Our target is a BPTI/Kunitz inhibitor domain-containing protein from the nematode Bursaphelenchus, and the sequence we use may be just one domain of it.

Here is the target: MIVEVIFIFLISHVFCSEDYKNQCNLTITPNLSTKLEQCEGNKCKEGFECNKDICCPTKALICAQPMESGKEVVDYIHTGRFGYDPRLNNCIKFSYFGSEGNYNNFEKFQDCRALCA

And here is the 66-residue minibinder we start from: NQEELDVLLKQLSEDDEDEEWIIEFFRDVYKMPGGKEILERLFEIVKNNEKASKRLKKIYKIIKSQ

In silico complex, binder last:
């Protein structure tokens, strides 16, 4: 009984964030309000793949999305983000306003290049 | 090809303090088939833009020495 309550509490704390590195072993860094879904029967919607019971975006989905600046966040310090641009077959810097956008969003050039280019 | 040049021109003209990524980017361009021709064309486009021209010369010197 107590172990089950502690387990649920720990899961909530571990999975309450948009931590794509820990949940999906992905280096993407979008700040989305949309949460990752749990797998259903080891299956996920198109564009996602099941990883440790979490539906994670695939490389194909991430690298195909257009770069999106998202929505402004109060007191967000604008640091550039990187995204893959198929016209260049490489990654390039773009302005990110702090929230939303999509999965084609990396803090580091090298991480974007390693996944998509 | 023109769209690629427009993107490159914009990046060279921006006041960006993160030099490491743009060097790696142009190193990738240099290695592409036809990459040297792209860089030569970019030099002609930016020749009257002092900031962009100096930045591109600095980058090219770095990537060529490697």

The site on the target takes in strand residues F82, D85, N90, C91, I92 and K93, loop residues R87 and L88, and helical residues F109, Q110 and R113. The binder meets it with two helices and a loop. Everything I say about structures and binding comes from computation, and none of it is measured. We compare each design with the baseline, meaning the best design so far.

We begin with W21L, which, placed in the starting design, shifts predicted binding very unfavorably. In the binder's second helix, W21 rests against the target's F82, I92, K93 and F109. With leucine there, the binder can no longer be placed reliably. Leucine is hydrophobic too, but it probably cannot span a patch that suits the broad, flat indole ring.

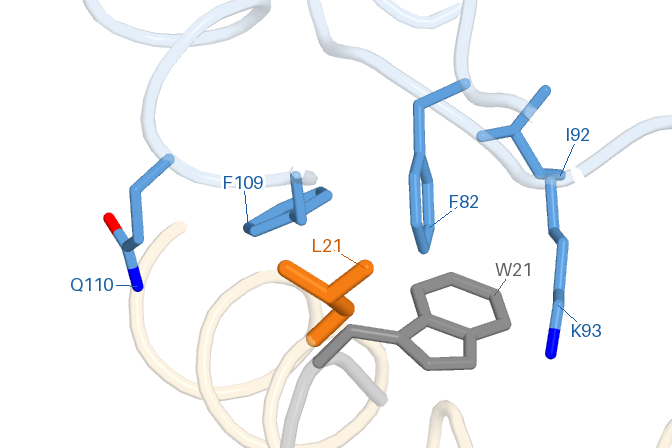
W21L overlaid on the baseline pose near target F82, I92, K93 and F109, with the old side chain gray, the new one orange and target residues blue. Only one of the repeated predictions is pictured each time, with dashes for its possible hydrogen bonds; some don't hold up in repeat predictions, and the text doesn't count them.

Next is D18G, and as far as predicted binding goes, it is about neutral. D18 sits in the binder's loop and only grazes the target's K93, while glycine makes no consistent contact. The aspartate seems to contribute little, and we keep the same baseline.

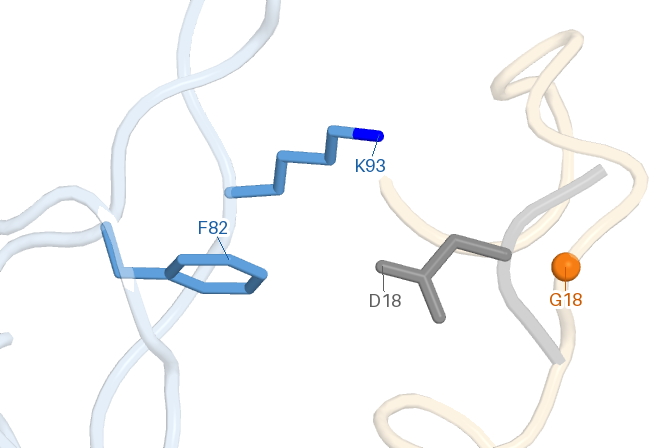
D18G beside target F82 and K93.

Now we evaluate Q11S with W21Q, and the computed call is strongly unfavorable. Q11, in the binder's first helix, lies against the target's I92. Serine shortens its reach, while glutamine at 21 offers a polar amide to a largely hydrophobic patch. No dependable complex emerges. Losing the tryptophan could explain that, so we learn little about serine.

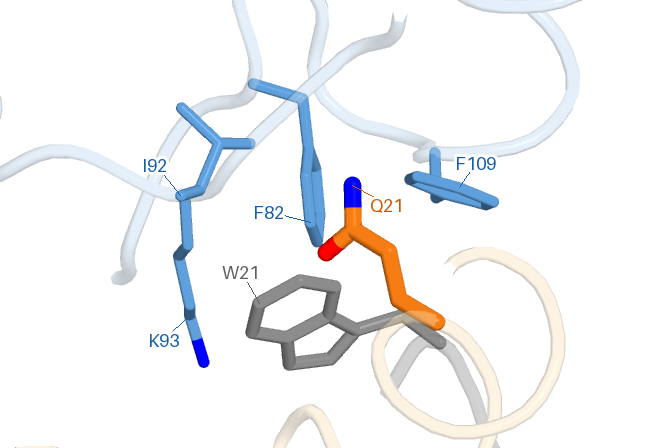
W21Q overlaid on the baseline pose, with target F82, I92, K93 and F109.

Putting Q11V and D28Y into the baseline moves predicted binding sharply for the worse, leaving the binder's position uncertain. D28, in the second helix, ordinarily hydrogen-bonds to the target's N90 and forms a salt bridge with its R113. Tyrosine removes that charge and adds bulk, while valine puts a short, branched side chain by the target's I92. Either could be responsible.

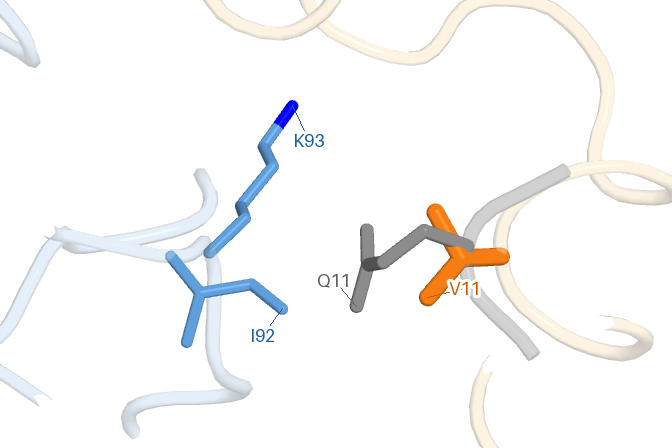
Q11V overlaid on the baseline pose, with target I92 and K93.

Take V7L, E24S and D28Q together. For predicted binding, they are highly detrimental, and the model finds no convincing arrangement. The binder's V7 normally touches the target's L88 and I92, and its E24 lies against F109 while pairing with R113. This design removes both acids that face R113, a plausible cause, although we cannot separate that from the leucine.

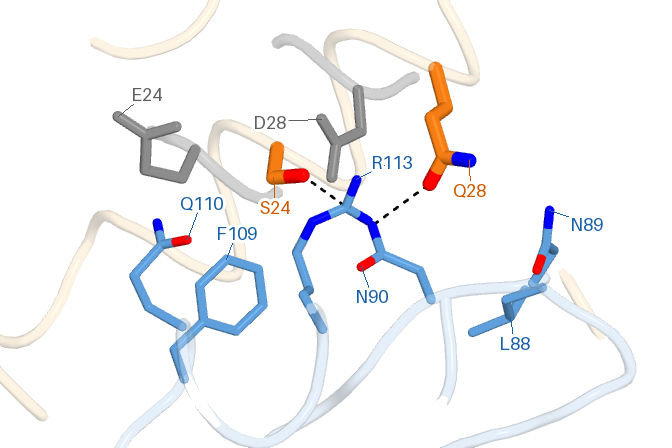
E24S and D28Q among target N90, F109, Q110 and R113.

We return to the binder's loop to evaluate D18N, and the prediction is favorable. Asparagine keeps the shape of aspartate without its charge. It gives up the faint touch on the target's K93 and makes no lasting contact of its own, so the contacts do not explain the gain. D18N joins the baseline.

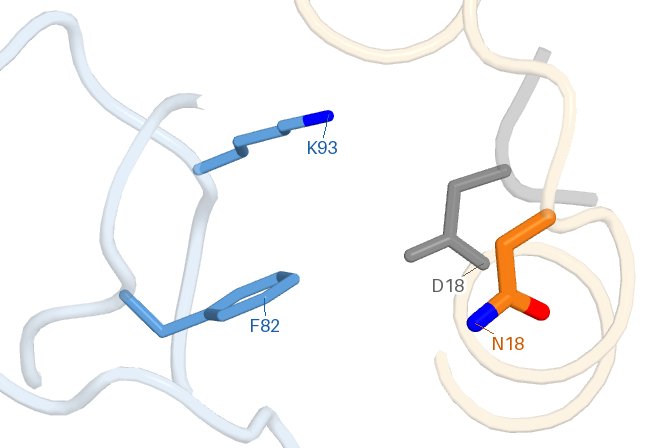
D18N beside target F82 and K93.

D28A, placed in this new baseline, shifts modelled binding steeply downward, and we lose any trustworthy pose. Here we see position 28 changed alone. Alanine is comfortable in a helix, but its methyl group can neither hydrogen-bond to the target's N90 nor pair with R113. That points to the carboxylate as an anchor.

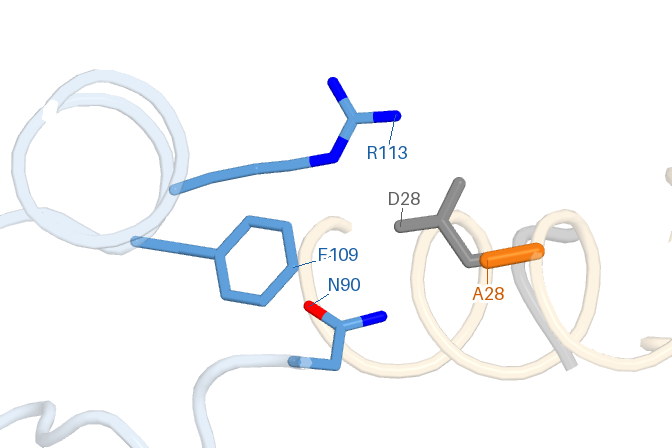
D28A overlaid on the baseline pose, with target N90, F109 and R113.

Now consider E4L, W21Y and F25Y. As far as predicted binding goes, the combination is very harmful, with no well-defined complex. In the baseline, the binder's E4 touches the target's L88, W21 covers F82, K93 and F109, and F25 nestles among L88, N90, I92 and F109. The two tyrosines may bring hydroxyls into places that cannot satisfy them, and one shrinks the ring at 21, but no single mutation is isolated.

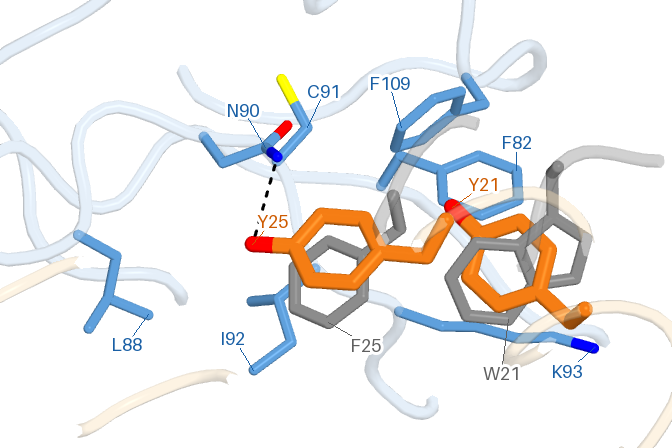
F25Y and W21Y with target F82, L88, N90, I92, K93 and F109.

We evaluate V7I, and the computed verdict is favorable. Valine in the binder's first helix already touches the target's L88 and I92. Isoleucine keeps both and reaches R87 as well, and the binder's E3 now settles against that arginine too. One extra carbon, with the same branching near the backbone, appears to fill this spot better. We carry V7I forward.

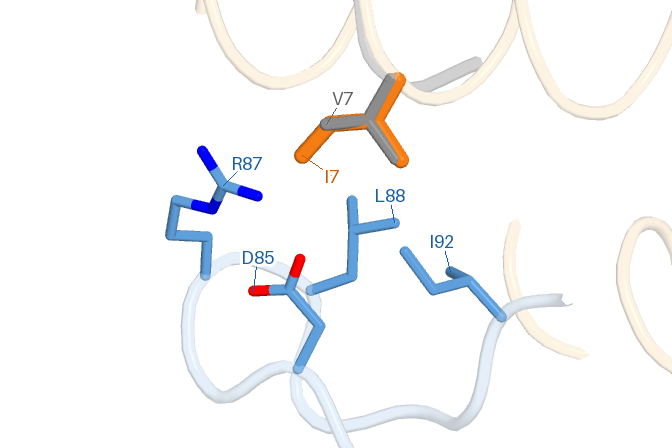
V7I with target D85, R87, L88 and I92.

Adding E3Y, F25W and D28H to the baseline shifts predicted binding heavily in the unfavorable direction. The binder's E3 and D28 form salt bridges with the target's R87 and R113 respectively, and neither replacement is an acid. Tryptophan may also crowd the space F25 occupies by the target's N90 and I92. With no reliable placement, we cannot apportion the loss.

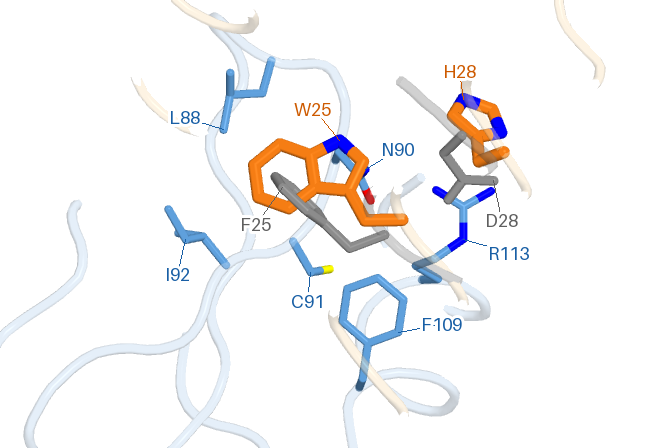
F25W and D28H with target L88, N90, I92, F109 and R113.

What about E24K, F25Y and D28Y? In terms of expected binding, they are severely detrimental, and the pose is again unresolved. In this baseline, the binder's E24 lies against the target's F109 and hydrogen-bonds to Q110. Lysine brings positive charge near the target's R113 just as D28Y removes the arginine's acidic partner, and F25Y adds a hydroxyl nearby. Repulsion and crowding are both reasonable suspects.

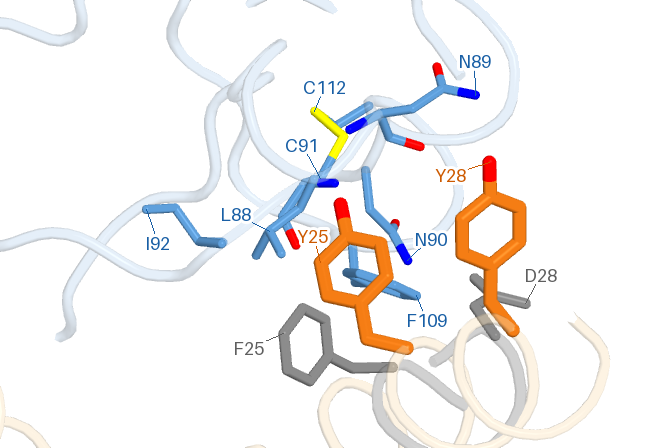
F25Y and D28Y overlaid on the baseline pose, with target L88, N90, I92 and F109.

We next assess E4D with W21V, and the prediction is strongly unfavorable. Aspartate shortens the binder side chain that meets the target's L88, and valine offers far less surface than tryptophan to F82, K93 and F109. The model cannot settle on a complex. Given what leucine does at 21, valine is the likelier cause, though this pair does not prove it.

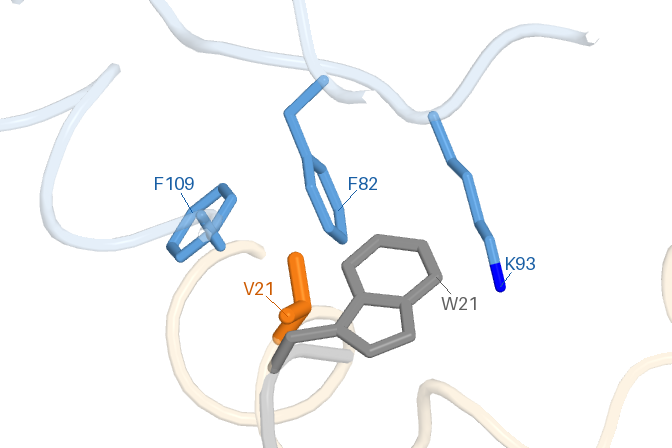
W21V overlaid on the baseline pose, with target F82, K93 and F109.

E4R and F25L, introduced into the baseline, shift predicted binding favorably. Arginine at 4 keeps the contact with the target's L88 and adds a hydrogen bond to the backbone of R87. Leucine at 25 stays against the target's N90 and F109 but lets go of L88 and I92. Meanwhile the binder's L8 picks up L88, and E3 loses its salt bridge to R87. The new hydrogen bond may help, or the smaller side chain may let the helices seat differently. We keep both mutations without crediting either alone.

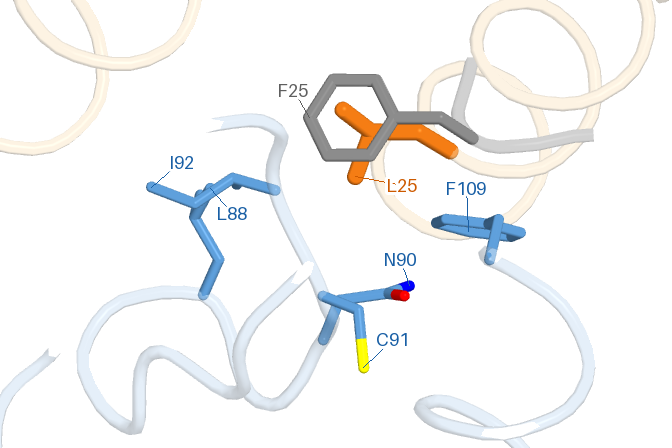
F25L with target L88, N90, I92 and F109.

Then come E14I, E24Q and R27S, and as far as modelled binding goes, the set is beneficial. In the binder's loop, E14 only brushes the target's K93, whereas isoleucine lies against it, presumably along the lysine's hydrocarbon stem. Glutamine at 24 keeps the target's F109 and trades the hydrogen bond to Q110 for contact with R113. Position 27 makes no regular contact before or after, and the binder's E3 regains its salt bridge to R87. Better packing may explain the gain, and all three enter the baseline as a group.

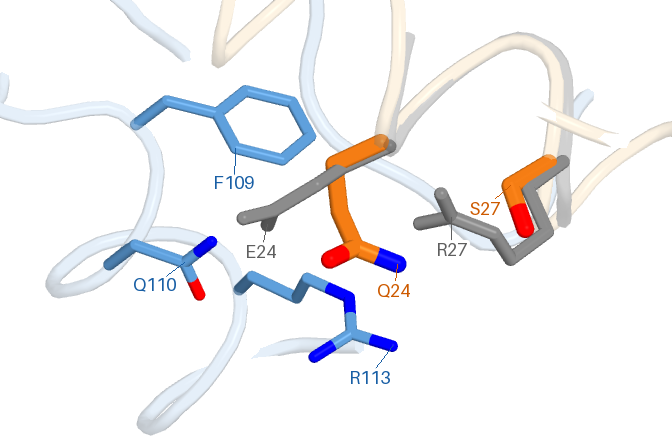
E24Q and R27S near target F109, Q110 and R113.

We evaluate D28P, and the computed call is decidedly unfavorable. Proline just skims the target's N90, with the hydrogen bond and the salt bridge to R113 both gone. The binder's Q24 also loses R113, and a new contact between L25 and the target's I92 does not compensate. Proline may distort the helix too, but the missing carboxylate is what it shares with alanine.

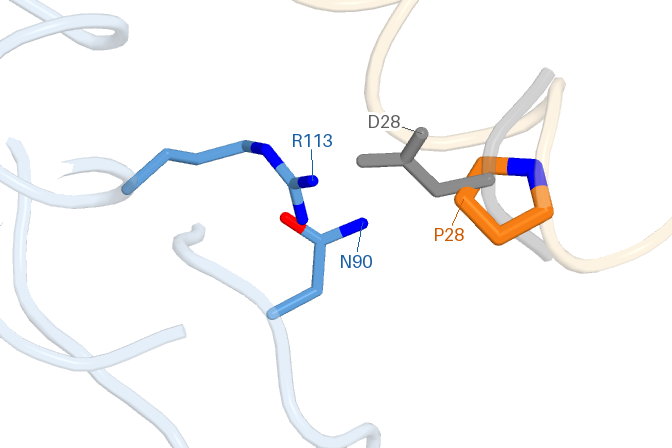
D28P with target N90 and R113.

With R4W and W21V placed in the baseline, predicted binding falls a long way, and the binder's orientation becomes unclear. Tryptophan at 4 removes the arginine that hydrogen-bonds to the backbone of the target's R87. Valine at 21 again takes the large ring away from F82, K93 and F109. A tryptophan elsewhere on the binder does not make up for it here.

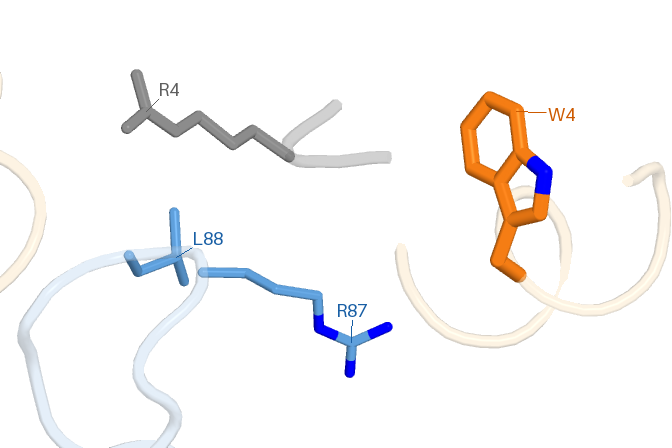
R4W overlaid on the baseline pose, with target R87 and L88.

Now D28N. For expected binding, it is very detrimental, and no credible pose remains. Asparagine is nearly the size of aspartate and could still hydrogen-bond to the target's N90, but it cannot form a salt bridge with R113. This is good evidence that the charge itself matters. Notice that the same swap is predicted to help at binder position 18, where there is no salt bridge to lose.

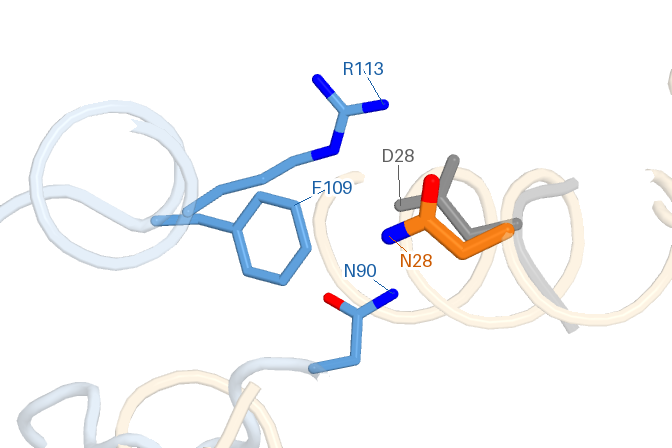
D28N overlaid on the baseline pose, with target N90, F109 and R113.

We also evaluate D28W, and the prediction is strongly unfavorable, with the complex poorly defined. Tryptophan puts a large, uncharged ring where the small acid meets the target's N90 and R113. Extra surface seems to be no substitute for that polar pairing.

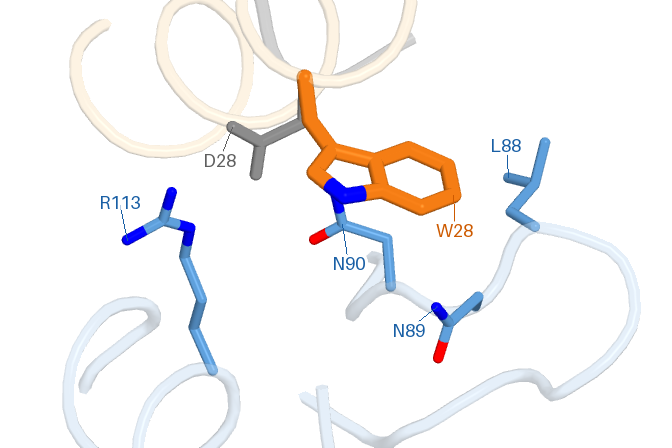
D28W overlaid on the baseline pose, with target L88, N89, N90 and R113.

E3D, placed in the baseline, leaves predicted binding about where it is. The binder's E3 lies along the target's R87 and forms a salt bridge with it, while the shorter aspartate hardly reaches it. That bridge appears dispensable, unlike the one from D28, and the baseline keeps its glutamate.

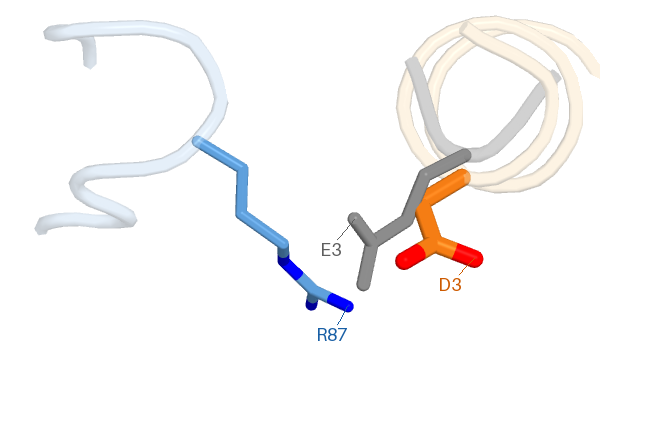
E3D beside target R87.

Our best design, then, carries E4R, V7I, E14I, D18N, E24Q, F25L and R27S. It is predicted to bind far better than the starting design, and its interface is modelled with confidence.

Here is its sequence: NQERLDILLKQLSIDDENEEWIIQLFSDVYKMPGGKEILERLFEIVKNNEKASKRLKKIYKIIKSQ

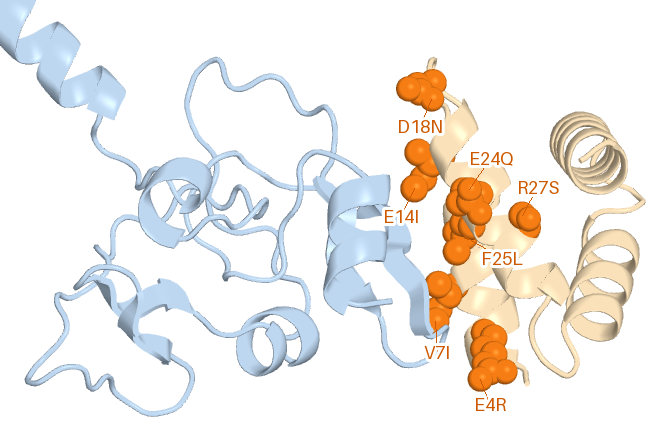
The final complex, with the target pale blue, the binder pale orange and side chains that differ from the start shown as orange spheres.

So what does this target want? The predictions favor two anchors on the binder's second helix: tryptophan at 21, spread over the target's F82, K93 and F109, and aspartate at 28, engaging N90 and R113. Between them, the best design has glutamine at 24 and leucine at 25 against F109, so position 25 need not be aromatic.

On the binder's first helix, the predictions favor isoleucine at 7, against the target's R87, L88 and I92. Arginine at 4, reaching the R87 backbone, and isoleucine at loop position 14, against K93, also belong to the best design, though each is seen only alongside other mutations. The binder's L8 and M32 cover L88, Q11 touches I92 and hydrogen-bonds to the K93 backbone, and D16 pairs with K93, but none of these is tested alone. Positions 3 and 18 look more forgiving, with asparagine preferred at 18.

What the predictions warn against is shrinking the side chain at 21 or removing the acid at 28, even for a close look-alike. Tyrosine and tryptophan at 25 deserve caution too, although they only appear alongside the loss of an anchor.